User: Here is the target, a NUMOD1 domain-containing DNA-binding protein from Mammaliicoccus: MEFNITELNNLLKNYYKSKAEMARSLNISKSHLDKVLKGEGIGVKVIEGLKKECLIHNLEFAELTIPPKLILENQIVKSIEIIDSNNEVLASISSRDIIIKEGLDVLFNY

And here is the starting 65-residue minibinder: SPLMIRPKFEGAPTPEVIPPREFLERLRRAGYISDSTFERNLRRFERIAEEAGGDPERFRRLLAQ

This is the structural model for those sequences.
């Protein structure tokens, strides 16, 4: 899972008075938070903490991440459209909503 | 009438419309989905398309479930 460093720093800037406050909310040391804000040291504990903080602040956790790139035939897929026989778009599904994880079955989200 | 998929590529015109099976096969060949995920999603598309009976609003409701 890849994180958007700018959005992690925006989380700090917008919702906490200090790094120390954010570190306490995540239950990690300030030095560990310094690494997190560079996109480093983000394991299961930090991920769960970030999800909880997003819920508290009414934010989507996915906004802190860089969505995986879906590459088909050497091109980056932005979205797919589902088309009926009249060439009408029934649904548009972003590549962000196509969740692909190794070892897990993936369902389309539209 | 069969449903089709139009992949939208970053920064490029989007000419191709392909069957759902072909799209899922491309995902499988590229390593994004397993054989079981391929089969499950193909059956889901086929079931939803059949139950919708060509009605776009029914299709959207069924897909949202």
């Amino acid at each position: 899972m890849e994180f958007n460093i700018t959005e992690l720093n925006n989380l700090l800037k917008n919702y906490y008075k200090s790094k120390a406050e954010m570190a306490r909310s995540l239950n990690i040391s300030k030095s560990h938070l310094d690494k997190v804000l560079k996109g480093e040291g983000i394991g299961v504990k930090v991920i769960e903490g970030l999800k909880k903080e997003c819920l508290i602040h009414n934010l989507e956790f996915a906004e802190l991440t860089i969505p995986p790139k879906l590459i088909l035939e050497n091109q980056i897929v932005k979205s797919i459209e589902i088309i009926d026989s009249n060439n009408e778009v029934l649904a548009s599904i972003s590549s962000r909503d196509i969740i692909i994880k190794e070892g897990l079955d993936v369902l389309f989200n539209y | 009438s069969p449903l089709m998929i139009r992949p939208k590529f970053e920064g490029a015109p989007t000419p191709e419309v392909i069957p759902p099976r072909e799209f899922l096969e491309r995902l499988r060949r590229a390593g994004y989905i397993s054989d079981s995920t391929f089969e499950r999603n193909l059956r889901r598309f086929e079931r939803i398309a059949e139950e919708a009976g060509g009605d776009p609003e029914r299709f959207r409701r069924l897909l949202a479930q």

Where does it sit?

Advisor: Its strand pairs with the target's Lys78–Ile83 strand, while its helices cover the target's Leu70, Leu72, Ile80, Ile82, Leu90 and Phe108. Every residue we discuss above number 65 is the target's, and the rest are the binder's. All structures and binding effects here are computed predictions, not experimental findings.

User: The first step is T37Q, in helix 2, where Thr37 only grazes the target's Leu104. What would you expect it to do to binding?

Advisor: Probably nothing. Gln37 merely brushes Lys101, Gly103 and Leu104, so the starting design remains the current lead.

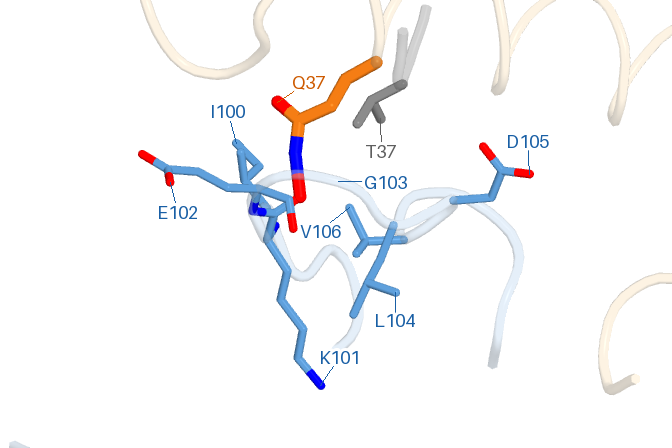
T37Q beside the target's Ile100–Val106, with the old side chain gray, the new one orange and target residues blue. These views use one predicted model apiece and draw its polar contacts as dashes; a bond that most other predictions lack is treated as absent in the text.

User: In P2Y/I5V, loop residue Pro2 skims Ser85 and strand residue Ile5 rests on Ile80. Would skipping it mean missing a better binder?

Advisor: No, predicted binding is about the same. Tyr2 lies against Asp84, and Val5, still branched and hydrophobic, keeps the Ile80 contact.

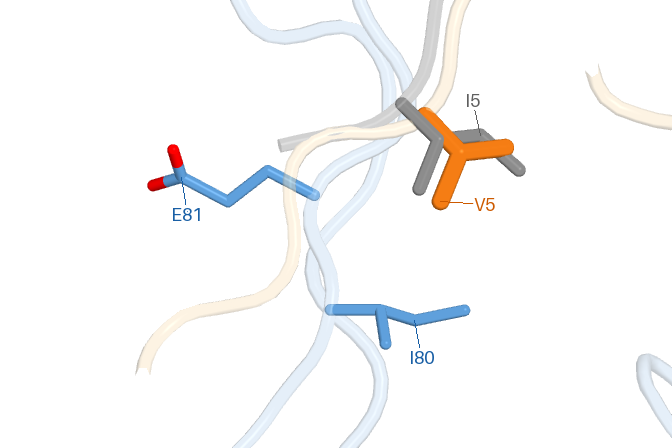
I5V with the target's Ile80 and Glu81.

User: Does P2R, replacing that same proline near Ser85, give a stronger or weaker binder?

Advisor: Neither, by the prediction. Arg2 hardly reaches Ile83, Asp84 or Ser85, which suggests a peripheral position.

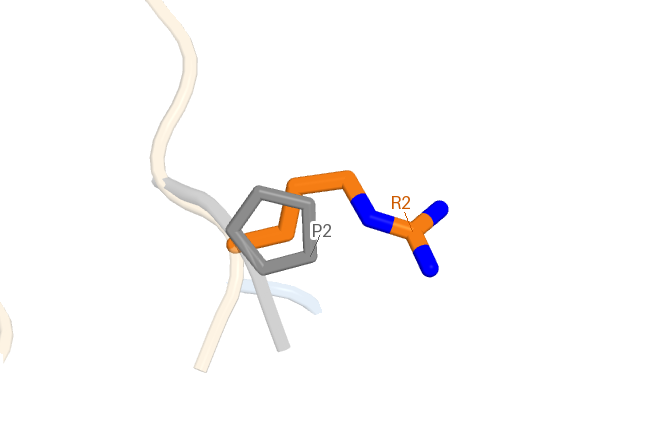
P2R, with no target residue close enough to draw.

User: Leu3, in the opening loop, nestles against Ile82, Asp84 and Leu90. Is L3D favourable?

Advisor: No, it is predicted to be unfavourable. Asp3 only brushes Ile83, Asp84 and Ser85. A negative charge probably sits poorly beside the target's Asp84 and the hydrophobic patch next to it.

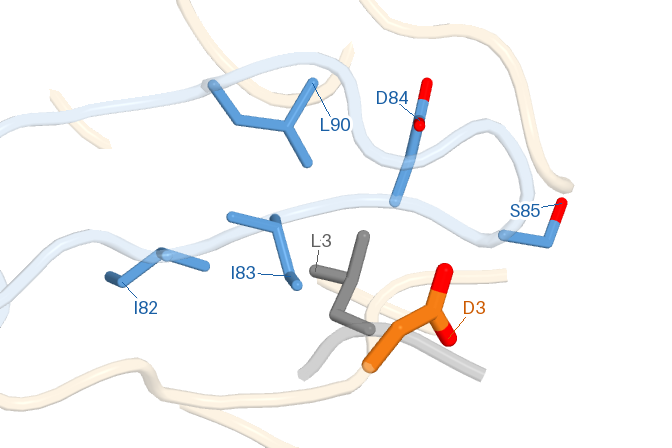
L3D with the target's Ile82–Ser85 and Leu90.

User: L3Q/S36P changes that leucine again, plus Ser36 in helix 2, which has no steady partner. What is the consequence?

Advisor: Essentially none in the model. Gln3 keeps only Leu90, and Pro36 finds no partner either. Tolerating an uncharged polar residue hints that aspartate's charge matters more than the lost packing.

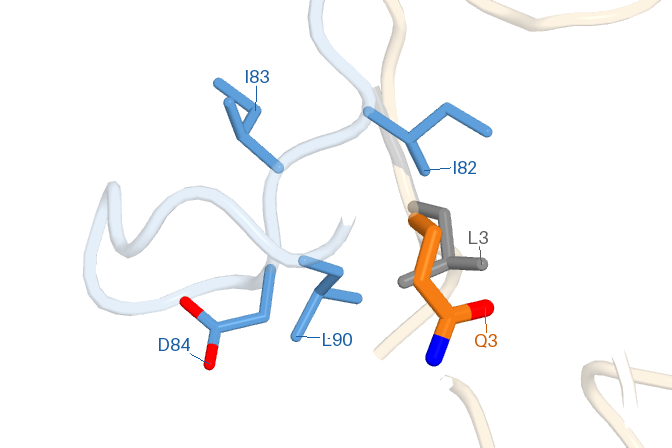
L3Q with the target's Ile82–Asp84 and Leu90.

User: Glu10, just past the strand, makes a backbone hydrogen bond with Ile76 and leans on Ile76 and Lys78. What should E10M do?

Advisor: Probably nothing to binding. Met10 keeps all those contacts, so the charge seems dispensable.

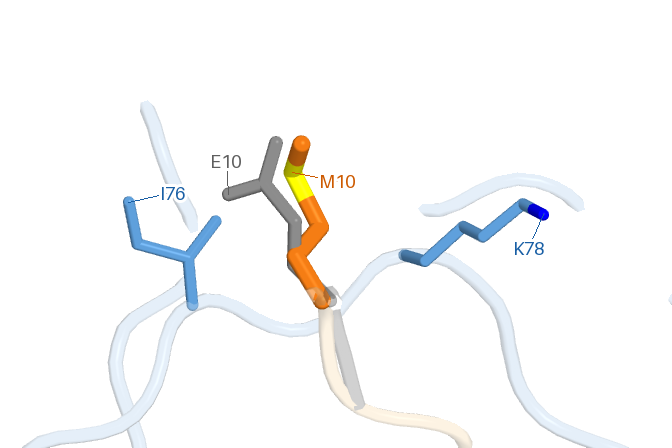
E10M with the target's Ile76 and Lys78.

User: Next is L27F/F45Y. Leu27 in helix 1 touches Leu70 and Leu72, and Phe45 in helix 2 touches Ile82 and Phe108. Would I lose a better binder by dropping it?

Advisor: No, predicted binding declines. Phe27 adds Ile98, but Tyr45 loses Phe108 and the binder's Ile5 slips off Ile80. Extra bulk or the hydroxyl may disturb this hydrophobic surface, though neither mutation is tested alone.

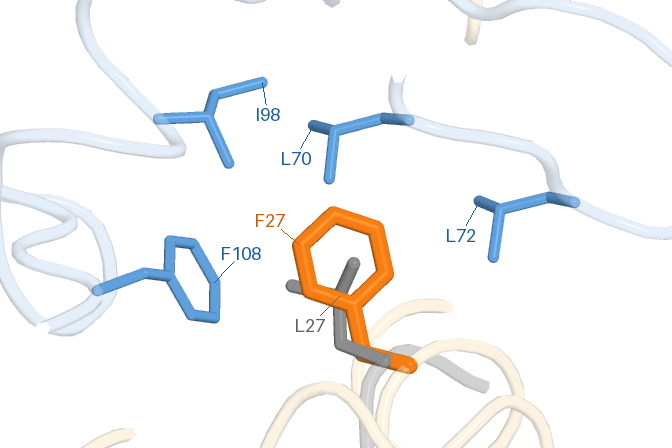
L27F with the target's Leu70, Leu72, Ile98 and Phe108.

User: E10D shortens the glutamate lying on Ile76 and Lys78. Stronger or weaker?

Advisor: Neither; it is modelled as equivalent. Asp10 stops packing on Ile76 but keeps Lys78 and the backbone bond, which is probably what counts here.

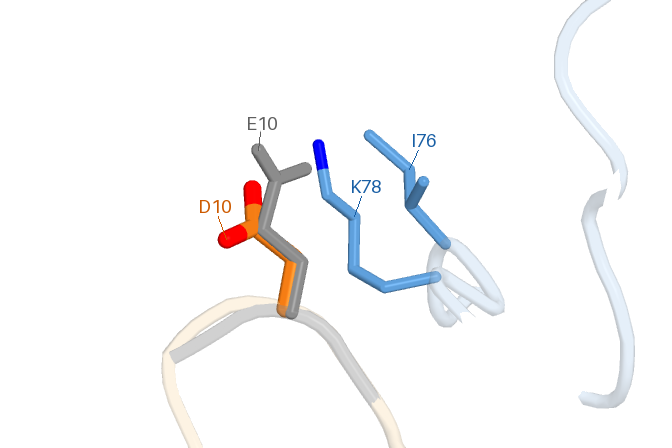
E10D with the target's Ile76 and Lys78.

User: L3Y/Y32M/T37W replaces Leu3, on Ile82, Asp84 and Leu90, and Thr37, near Leu104. It also replaces loop residue Tyr32, which lies on Leu70 and hydrogen-bonds to Ile71's backbone. Is that favourable?

Advisor: The prediction is neutral. Tyr3 keeps Asp84 and Leu90, Met32 trades the hydrogen bond for packing on Ile71, and Trp37 hydrogen-bonds to Glu102. The binder's Arg40 loses its salt bridge to Asp105, so gains and losses may cancel.

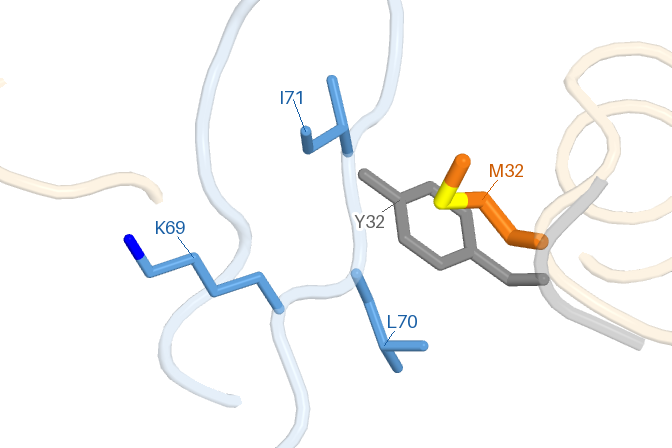
Y32M, with the old binder laid onto the new pose, beside the target's Lys69–Ile71.

User: Pro7, within the strand, scarcely meets Ser79 and Ile80. What follows from P7V?

Advisor: Predicted binding becomes stronger, and this is now the current lead. Val7 settles on Val77, and the binder's Ile5 shifts from Ile80 to Ile82. Valine suits a β-strand better than proline does, so both backbone shape and hydrophobic contact may help.

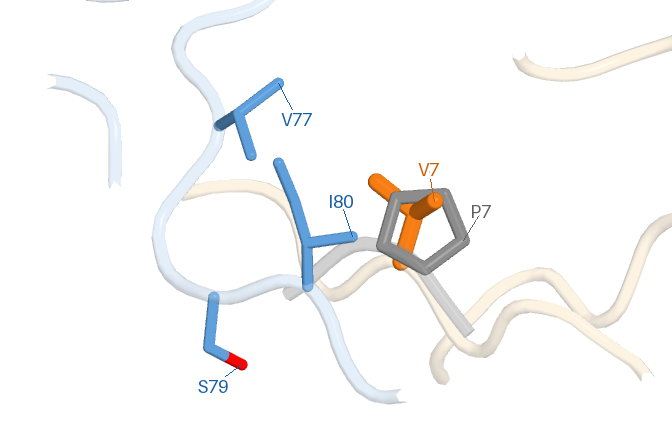
P7V with the target's Val77, Ser79 and Ile80.

User: Now K8Y/F9S/L24F. In the strand, Lys8 makes backbone bonds with Lys78 and Ser79, and Phe9 covers Gln75 and Val77. Leu24 in helix 1 grazes Leu104. What do you expect?

Advisor: Probably stronger binding, so all three mutations join the current lead. Tyr8 keeps the backbone bonds, lies across Ser79 and Glu81, and hydrogen-bonds to Glu81. Ser9 retains only Gln75, Phe24 reaches Phe108, and the binder's Ile5 and Val7 both meet Ile80. The new aromatic contacts plausibly help, but the credit cannot be divided.

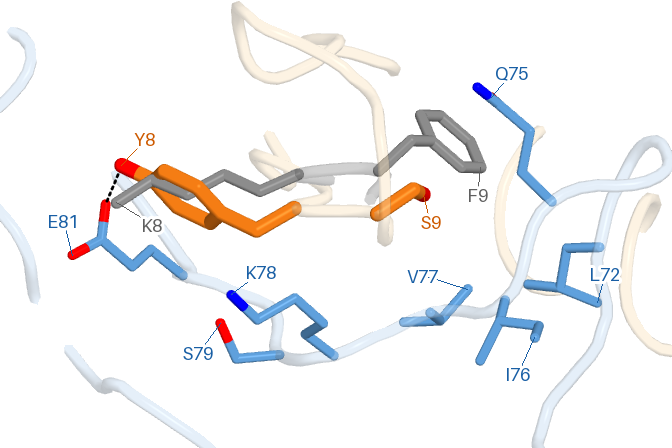
K8Y and F9S with the target's Leu72, Gln75–Ser79 and Glu81.

User: L3M/A12E changes Leu3, still on Ile82, Asp84 and Leu90, and loop residue Ala12, just short of Gln75. Would passing over it cost me a better binder?

Advisor: No, computed binding is about the same. Glu12 packs against Gln75 and hydrogen-bonds to it, while Met3 holds only Leu90, perhaps offsetting that gain.

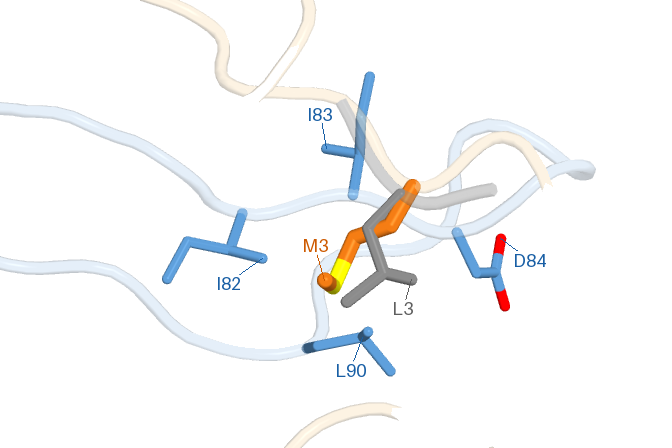
L3M with the target's Ile82–Asp84 and Leu90.

User: A12E/F59T pairs that mutation near Gln75 with one in helix 3, where Phe59 touches Ile82, Leu90 and Ala91. Stronger or weaker than the current lead?

Advisor: Stronger, the model says, and both mutations are carried forward. Glu12 again bonds to Gln75, and Thr59 keeps just Leu90. The binder's Leu3 leaves Asp84 and Leu90, while its Ser34 gains hydrogen bonds to Glu102 and its Leu27 reaches Ile100. A smaller residue at 59 may let the helices reseat, but neither mutation is isolated.

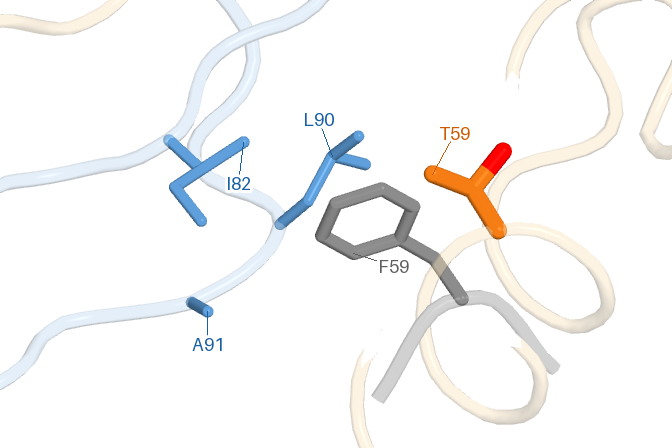
F59T with the target's Ile82, Leu90 and Ala91.

User: Leu63, also in helix 3, sits against Ile82 and Tyr110. Is L63A a favourable change?

Advisor: No, it is computed to be unfavourable. Ala63 touches Phe108 instead, and helix 1 loses contacts with Ile100, Val106 and Phe108. Alanine is probably too short to fill the space leucine occupies.

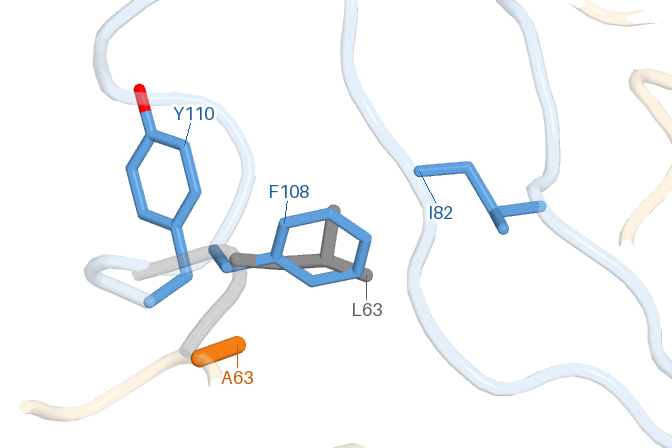
L63A with the target's Ile82, Phe108 and Tyr110.

User: In the current lead, Phe24 rests on Val106. How does F24Y affect binding?

Advisor: It is predicted to become weaker. Tyr24 still meets Val106, but the binder's Ser34 loses Glu102 and its Leu27 loses Ile100. The hydroxyl may fit this hydrophobic spot poorly and displace its neighbours.

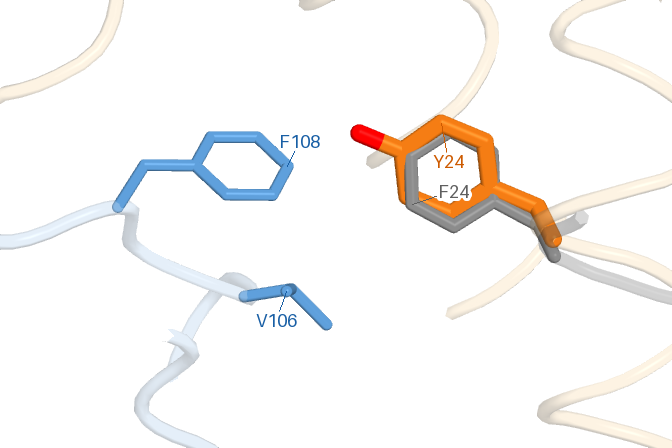
F24Y with the target's Val106 and Phe108.

User: Take M4H/S9L/R26N. In the strand, Met4 pairs with and packs on Ile83, and Ser9 touches Gln75. Arg26 in helix 1 lies along Leu72 and Glu73. What is your expectation?

Advisor: Probably much weaker binding. His4 keeps Ile83, Leu9 adds Val77, and Asn26 keeps only Leu72. Packing also disappears between Glu12 and Gln75, Phe23 and Phe108, and Leu27 and Ile100. Removing a long, positive side chain beside Glu73 could hurt, but any of the three mutations may contribute.

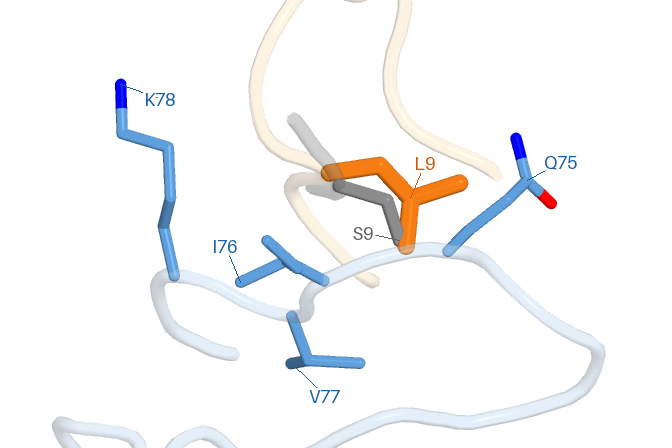
S9L with the target's Gln75–Lys78.

User: Ser36 now just brushes Glu102. If I leave out S36F, do I miss a better binder?

Advisor: No, modelled binding declines. Phe36 lands on Gly103, and the binder's Leu27 loses Ile100. A large ring may suit this polar loop poorly, though the contacts do not clearly explain the decline.

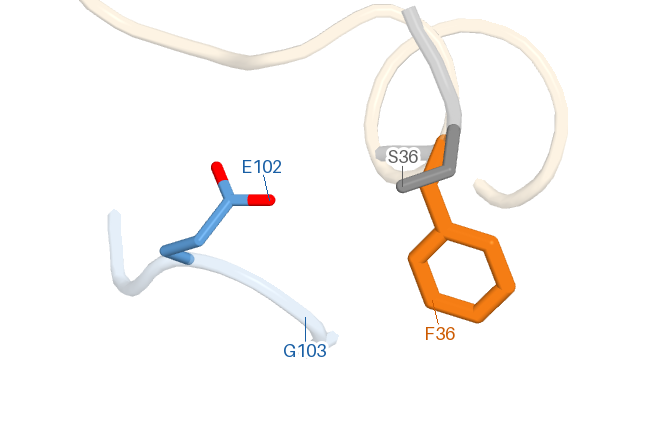
S36F with the target's Glu102 and Gly103.

User: In F23L/Y32M, Phe23 of helix 1 spans Leu72, Ile80 and Phe108. Tyr32 covers Leu70 and Leu72 and hydrogen-bonds to the backbone of Lys69 and Ile71. Is the variant stronger or weaker?

Advisor: Weaker, by the prediction. Leu23 scarcely reaches Leu72 and Ile80, and Met32 keeps only Leu70. Y32M is tolerated in the earlier combination, which points toward F23L, but Tyr32 does more in the current lead, so both could matter.

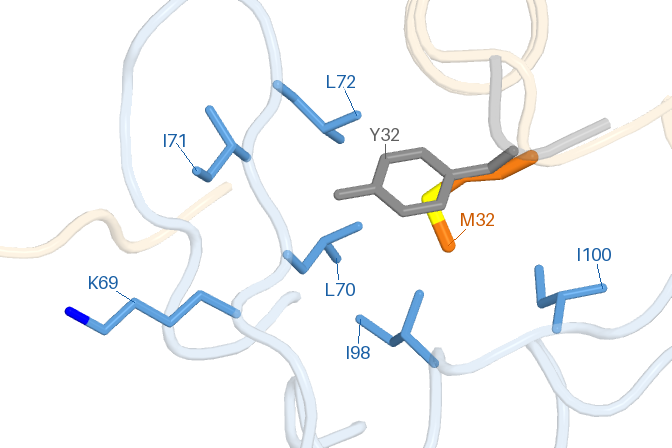
Y32M with the target's Lys69–Leu72, Ile98 and Ile100.

User: S9F/R40E replaces Ser9, against Gln75, and Arg40 in helix 2, which leans on Leu104 and forms a salt bridge with Asp105. Is it favourable?

Advisor: No, the prediction is unfavourable. Glu40 has no steady partner and is probably repelled by Asp105. Phe9 regains Val77, but the binder's Glu12 loses Gln75, so the charge reversal may not be the only cause.

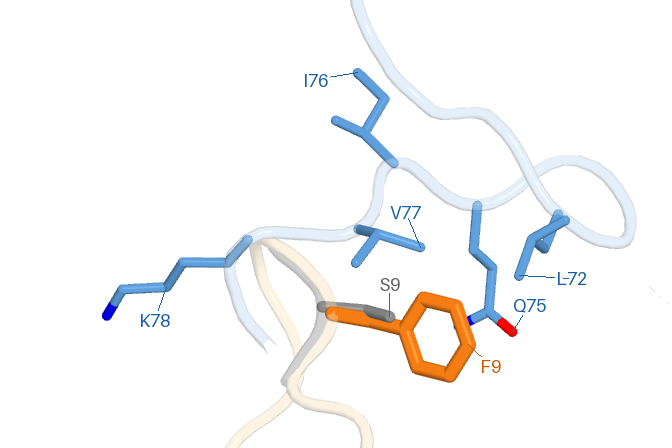
S9F with the target's Leu72 and Gln75–Lys78.

User: Which design is best overall?

Advisor: The one carrying P7V/K8Y/F9S/A12E/L24F/F59T, which has a confidently modelled interface and is predicted to bind far better than the start: SPLMIRVYSEGEPTPEVIPPREFFERLRRAGYISDSTFERNLRRFERIAEEAGGDPERTRRLLAQ

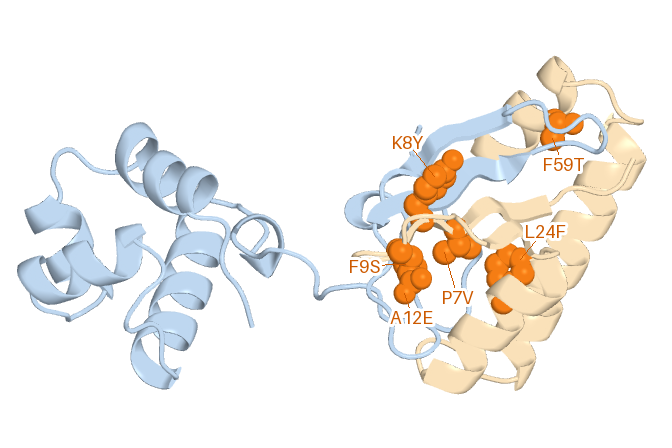
The whole final complex, with the target pale blue, the binder pale orange and side chains that differ from the start as orange spheres.

User: So what does this target want from a binder?

Advisor: The predictions favour a strand whose backbone pairs with the target from Ile76 to Ile83, through binder positions 4, 6, 8 and 10. They prefer valine to proline at 7, against Val77 and Ile80. The best design also offers Arg6 and Tyr8 to Glu81, and Ser9 and Glu12 to Gln75, although none of these is tested alone.

The target's hydrophobic face appears to want a close fit: Phe23 on Leu72, Ile80 and Phe108, Phe24 on Val106, Leu27 on Leu72 and Ile100, Phe45 on Phe108, and Leu63 on Ile82 and Tyr110. Threonine suffices at 59. Around the rim, the best model has the binder's Arg26 and Arg29 beside Glu73, Arg40 and Arg44 beside Asp105, and Tyr32, Ser34 and Thr37 hydrogen-bonding to the target's loops. Positions 2 and 10 tolerate varied side chains.

The predictions argue against aspartate at 3, tyrosine at 24, phenylalanine at 36 and alanine at 63. Less certainly, since these come in combinations, they discourage bulk at 9 or 27, a smaller residue at 23, tyrosine at 45, and giving up the arginines at 26 and 40.